Mutational analysis of a nanobody designed against a nuclear transport factor 2 family protein

The target was a nuclear transport factor 2 family protein from Actinomycetes, possibly a single domain of a longer chain. The site spanned an acidic helical stretch and the neighbouring strands and loops, which carry several hydrophobic side chains.

Target sequence: MIDIADIVDRYAEVWNEVDADRRQKAVGELWASDGHYANVTEEYRGHSRIHEAIHEAYEDFVEKGFAFTVHNHQVNHNSVRITWHMVPAGGGDVAAVGTEFIVLGPDGLIESDYQFMDVDPTR

Starting nanobody: EVQLQASGGGLVQPGGSLRLSCAASGIRFSAYIMSWYRQAPGKQREVVATIALNNITQYQDSVEGRFTISRDMAKNTVYLQMNSLKPEDTAVYFCNAASLVDPRENYWGQGTQVTVSS

Co-folded model of the target and the binder:
Amino acid sequence: MIDIADIVDRYAEVWNEVDADRRQKAVGELWASDGHYANVTEEYRGHSRIHEAIHEAYEDFVEKGFAFTVHNHQVNHNSVRITWHMVPAGGGDVAAVGTEFIVLGPDGLIESDYQFMDVDPTR
Amino acid sequence: EVQLQASGGGLVQPGGSLRLSCAASGIRFSAYIMSWYRQAPGKQREVVATIALNNITQYQDSVEGRFTISRDMAKNTVYLQMNSLKPEDTAVYFCNAASLVDPRENYWGQGTQVTVSS
């Protein structure tokens, strides 16, 4: 019934989407209306705030020529652990690695999304 | 507190070279993506070159092959070597640091003017 692999693909796509209107629409299709996204320092609740977080990441990374890719994912009941890579959009070595821990509601919408970062790949 | 000090701008003839420097304090250079942006009068600010972890670099198409971004870890300084300068490179150049852990941590240096004209 719920296609987790499709959710993971669409999740990754929103972080790479350059068009602000398509990003906003995708956030509304992926997250529950009261869902959240949390990175290391901030929590964003609701669609508008979550779109702000994705827009910030777009400006800091995607606009500069990087892309986010799914390395793998693992499912445990209604939770999903995604390992993602940030790479040059034209190909090349991994520039950052992180993990998302996602909890889905019964309707397949994201209720919780916690990000974890590997911030010291060389030191 | 984070400070970025950009310098090295000036007036140069077409075909000439300049080297911009951006000295950073208050951050560990290795935890940030460092970029050079430029803004010409009446235009929006645009990214020119970026250096990320493991010296991974990205360039705007119009400057690739002419500009080189680099860094000196001991001096906590990022450089932009600009060769074969053209009048369209005339702009105020800004250095930028973006955090890998908190995208809202985004720091800007003061601009340095580059003018390419005869």

All structures and binding effects described here were computed, and however reasonable, none was measured. Residues are numbered sequentially along each chain, without an antibody numbering scheme.

In the starting model, CDR1 lay against target F61 and K64, CDR2 reached target F66, P88 and A95, and CDR3 touched target T41, E42, E56, D60 and F61. Each variant was built from and compared with the working design, meaning the best sequence so far.

The first variant combined S35E in CDR1 with D102H in CDR3. Binder S35 had formed a hydrogen bond with target K64, and binder D102 another with target T41. The pair was predicted to be strongly deleterious. No reliable complex was obtained, though longer side chains may have fitted these short polar contacts poorly.

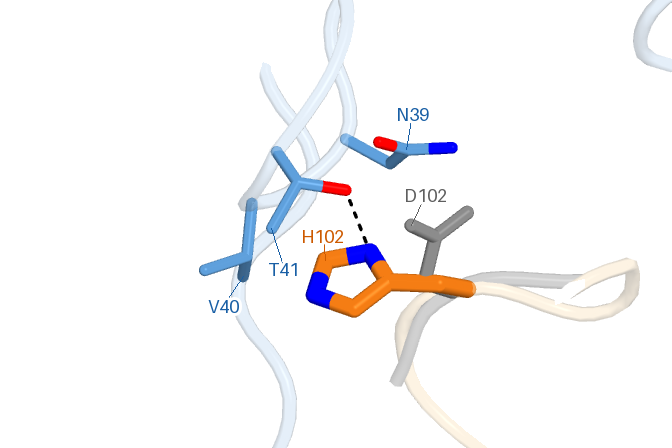
D102H near target N39, V40 and T41, with the old side chain in gray, the new one in orange and target residues in blue. Each close-up shows one of several predicted models, with close polar atoms joined by dashes; the description keeps to bonds found in a majority of the models.

I56T in CDR2 and L100N in CDR3 replaced residues that had rested on target D93 and A95 and on target F61, respectively. These mutations were expected to hurt severely, and the nanobody could not be placed with confidence. Exchanging leucine for a polar amide beside an aromatic ring was one plausible cause.

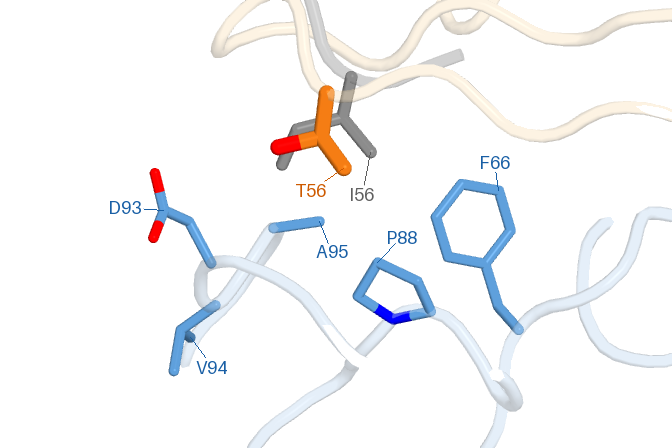
I56T beside target P88, D93 and A95.

D102R and R104W both altered CDR3, where D102 had bonded to target T41 and R104 had lain against target E42 and E56, forming a salt bridge with the former. The predicted effect was highly deleterious. There was no dependable model of the new contacts, but two bulky replacements may have been hard to accommodate at this polar patch.

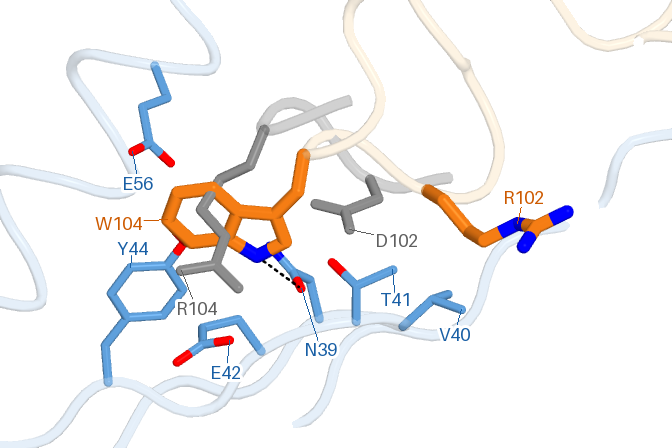
R104W and D102R with target T41, E42, Y44 and E56.

The next variant carried L53I in CDR2 and L100R in CDR3, whose leucines had touched target P121 and F61, respectively. It was expected to hurt binding greatly and gave no trustworthy binding orientation. As with asparagine, a polar side chain at binder position 100 probably suited the hydrophobic surface poorly, although neither mutation was tested alone.

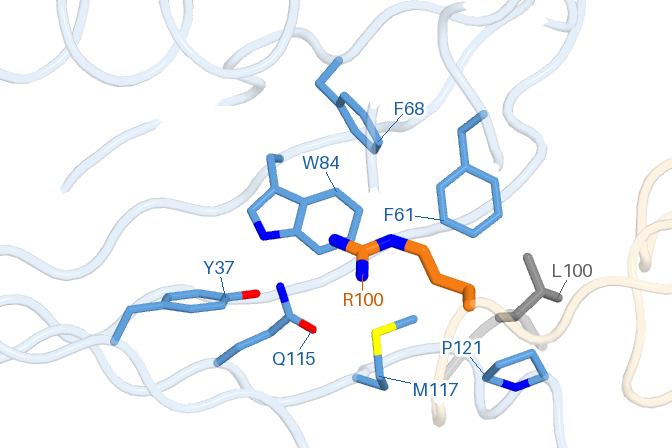
L100R among target F61, W84, Q115 and M117.

T50S in CDR2 was paired with S99D in CDR3. Binder T50 had rested on target F66, while S99 had only grazed target F61. The combination was predicted to be strongly beneficial and became the working design. Binder S50 kept the contact with target F66 and added a hydrogen bond to the backbone of target K64, and binder D99 formed a salt bridge with target R123. Framework residue Y37 of the binder also gained hydrogen bonds to target E63 and K64, and binder S35 now packed against that lysine. Removing a methyl group may have let the nanobody settle closer, but the new charge pair could also have contributed.

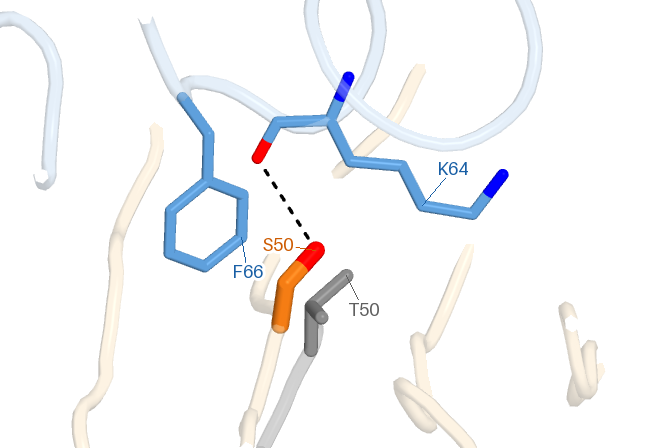
T50S next to target K64 and F66.

S35F in CDR1 and N96S in CDR3 changed two neighbours of target K64, the first having packed against it and the second having hydrogen-bonded to it. Together they were predicted to be very deleterious, and no reliable complex emerged. A phenyl ring may have crowded the lysine, while the shorter serine may have failed to reach it.

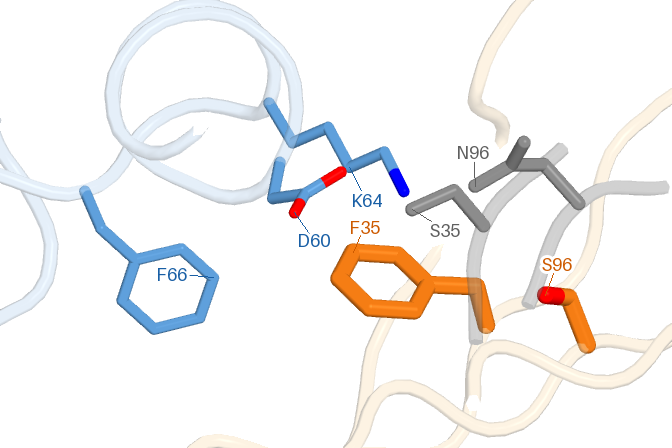
S35F and N96S around target D60, K64 and F66.

Within CDR2, the reversion S50T was combined with A52W. Both old residues had touched target F66, and the serine had also bonded to the backbone of target K64. This variant was expected to hurt substantially, and its placement was uncertain. Since threonine had been accommodated in the starting complex, the bulk of tryptophan was the likelier obstacle.

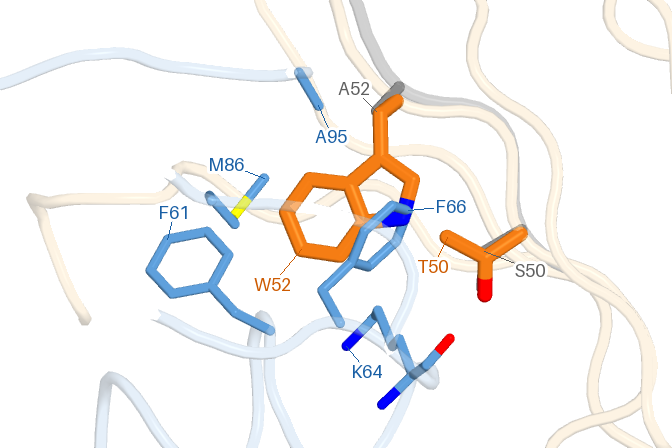
A52W and S50T, laid onto the earlier design's pose, near target F61, K64, F66 and M86.

Q58T in CDR2 was introduced with E105Q in CDR3. Binder Q58 had contacted target G65, and binder E105 had formed a salt bridge with target R123. The mutations were expected to help, and both entered the working design. Binder T58 bonded to the backbone of target K64 and lay against target G65, F66 and P88, whereas Q105 gave up the salt bridge and merely brushed target D60. The fit of the short hydroxyl side chain may have outweighed that loss, or removing a negative charge near an acidic helix may itself have been useful.

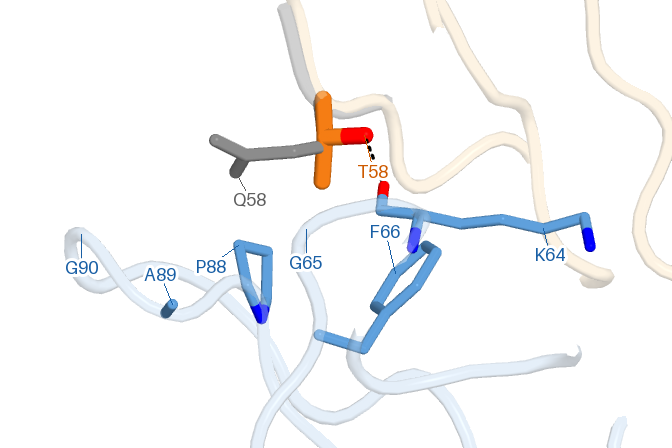
Q58T alongside target K64, G65, F66 and P88.

I33L in CDR1 came with D102Q in CDR3. The isoleucine had sat against target F61 and F66, and the aspartate had bonded to target T41. A large deleterious effect was predicted. Binder L33 still touched both rings, but Q102 met target T41 without a hydrogen bond. Binder Y37 and S50 lost their bonds to the target's E63–K64 segment, and binder R104 came close to the similarly charged target R49. The altered side-chain shapes may have shifted the whole interface.

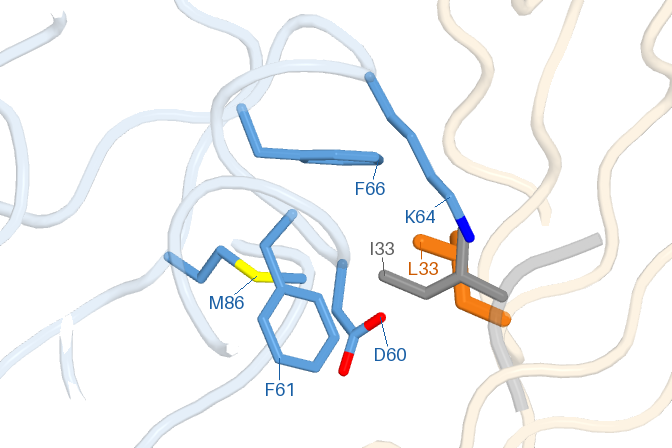
I33L facing target F61, F66 and M86.

S35D and T58I replaced binder residues that had, respectively, packed against target K64 and bonded to its backbone. This pair was expected to hurt. Binder D35 gained a salt bridge with the lysine, and I58 retained contact with target G65, F66 and P88. However, isoleucine lacks a hydroxyl, and the hydrogen bonds from binder positions 37, 50 and 58 all disappeared. The added charge pair apparently did not compensate.

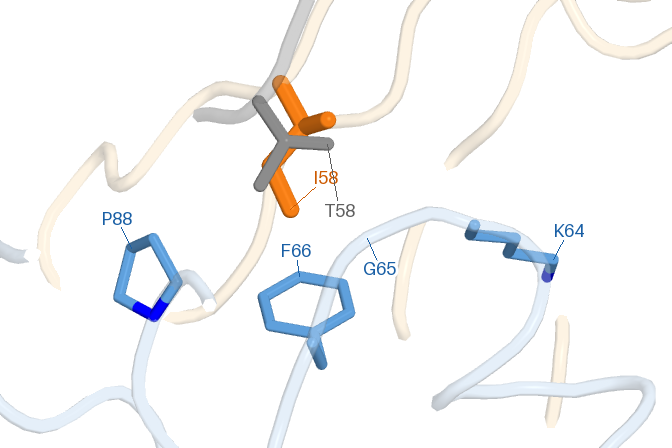
T58I with target K64, G65, F66 and P88.

Another variant joined I33F to the reversion T58Q, changing the binder's contact with target F61 and F66 and its threonine bond to the target K64 backbone. It was predicted to be severely deleterious, with no well-defined complex. Glutamine had been tolerated in earlier models, which suggested that phenylalanine was too large for the space beside the two target rings.

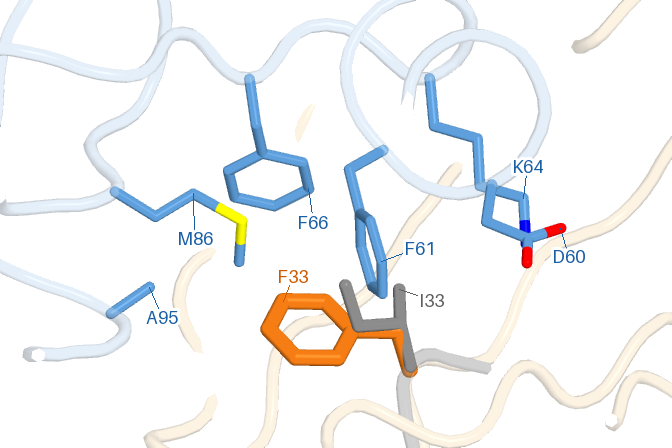
I33F near target F61, K64, F66 and M86.

N54T altered a CDR2 residue with no consistent target contact, and A98V a CDR3 residue resting on target D60. The prediction was deleterious. Binder T54 only skimmed target V94 and A95, and V98 still touched target D60. Meanwhile, binder S50 lost its backbone bond, and binder P103 and R104 no longer packed against target E56. The larger valine may have displaced CDR3.

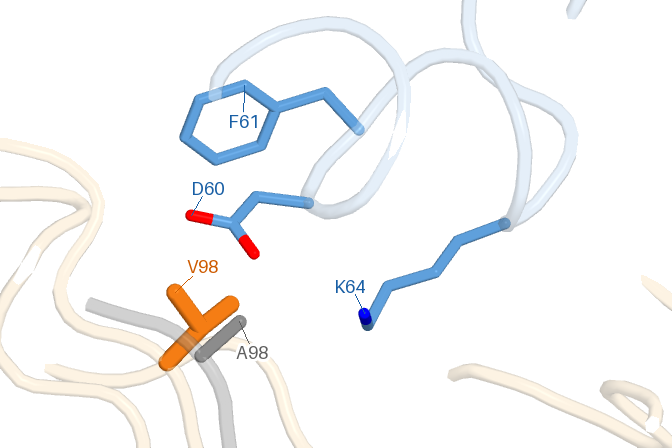
A98V beside target D60, F61 and K64.

I56D was tested with R104H. Binder I56 had covered target P88, D93 and A95, and binder R104 had touched target E56 and paired with target E42. The variant was predicted to be roughly neutral and was not carried forward. Binder D56 sat near the like charge of target D93, H104 kept its packing without the salt bridge, and binder Y37 and S50 lost their bonds to target K64. Binder N54 gained a bond to the target V94 backbone and contact with target A95. That may have offset some losses, but the contacts did not fully explain the result.

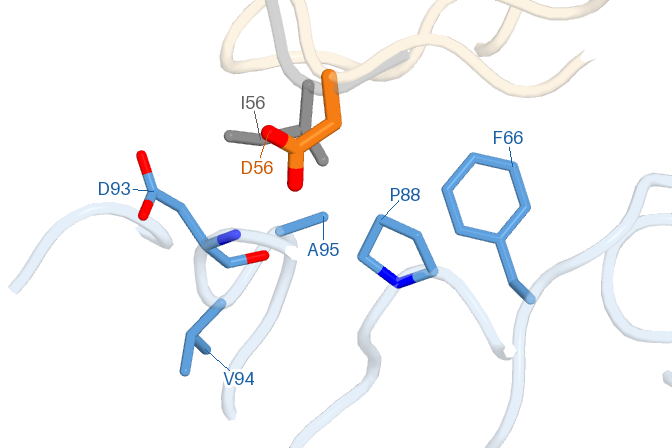
I56D near target P88, D93, V94 and A95.

L53P and I56V both lay in CDR2, where the leucine had made only marginal contact with target A95 and the isoleucine had touched target P88, D93 and A95. Predicted to be beneficial, the pair was adopted into the working design. Binder V56 kept the same partners, and P53 had no persistent contact. Binder N54 bonded to the target V94 backbone and packed against target A95, while binder S50 took over from A52 against target F66. Proline may have constrained the loop favorably, or the smaller valine may have allowed a closer approach.

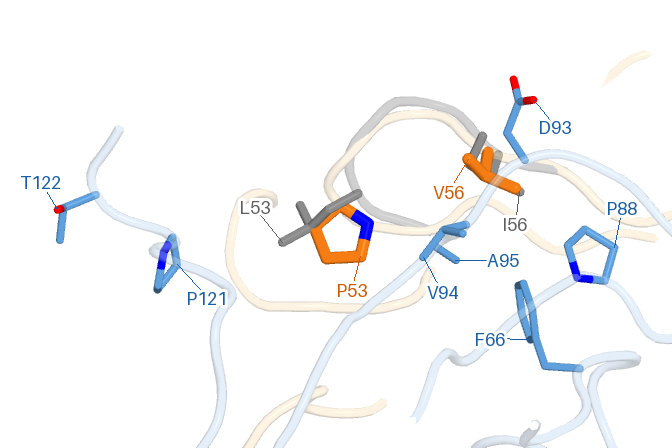
I56V and L53P with target P88, D93, V94, A95 and P121.

I33L was then combined with S50T. Binder I33 had contacted target F61 and F66, and binder S50 had touched target F66 and bonded to the target K64 backbone. These conservative mutations were expected to hurt. Binder L33 additionally reached target M86, but T50 made no backbone bond, binder Y37 lost its bond to target K64, and binder L100 left target M117. Binder R104 gained a salt bridge with target E56 while approaching target R49. Small differences in branching probably disturbed the fit.

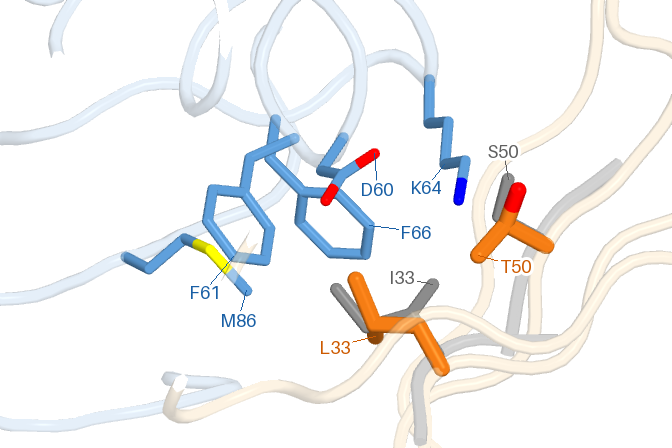
I33L and S50T around target F61, K64, F66 and M86.

The best design overall carried T50S, L53P, I56V, Q58T, S99D and E105Q. Together these mutations were predicted to be strongly beneficial relative to the start, and the interface was modelled with confidence.

Final nanobody: EVQLQASGGGLVQPGGSLRLSCAASGIRFSAYIMSWYRQAPGKQREVVASIAPNNVTTYQDSVEGRFTISRDMAKNTVYLQMNSLKPEDTAVYFCNAADLVDPRQNYWGQGTQVTVSS

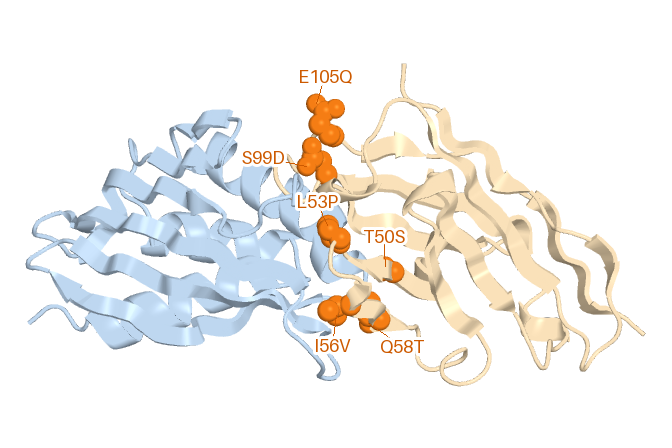
The final complex, with the target in pale blue, the binder in pale orange and the side chains that differ from the start as orange spheres.

Overall, the predictions favored uncharged hydrogen-bonding side chains around target E63, K64 and G65. These were binder Y37 and the small S35, S50 and T58, the last of which bonded to the target G65 backbone in the final model. They also favored medium-sized aliphatic residues on the adjoining surface, with binder I33 on target F61 and F66, binder V56 on target P88 and A95, and binder L100 on target F61, M86, A96 and M117. At the edges, binder N54, next to P53, bonded to the target V94 backbone, while binder D102 and N106 bonded to target T41 and D60. Salt bridges seemed less decisive, since the one from binder R104 to target E42 was lost in a neutral variant and those to target R123 were absent from the final interface.

Because mutations were always paired, individual preferences remained inferences. Within that limit, the predictions argued against aromatic bulk at binder positions 33, 35 and 52, acids at 35, polar residues at 100, and replacement of D102. They also disfavored leucine at 33, added branching at 50 or 98, and loss of the hydroxyl at 58.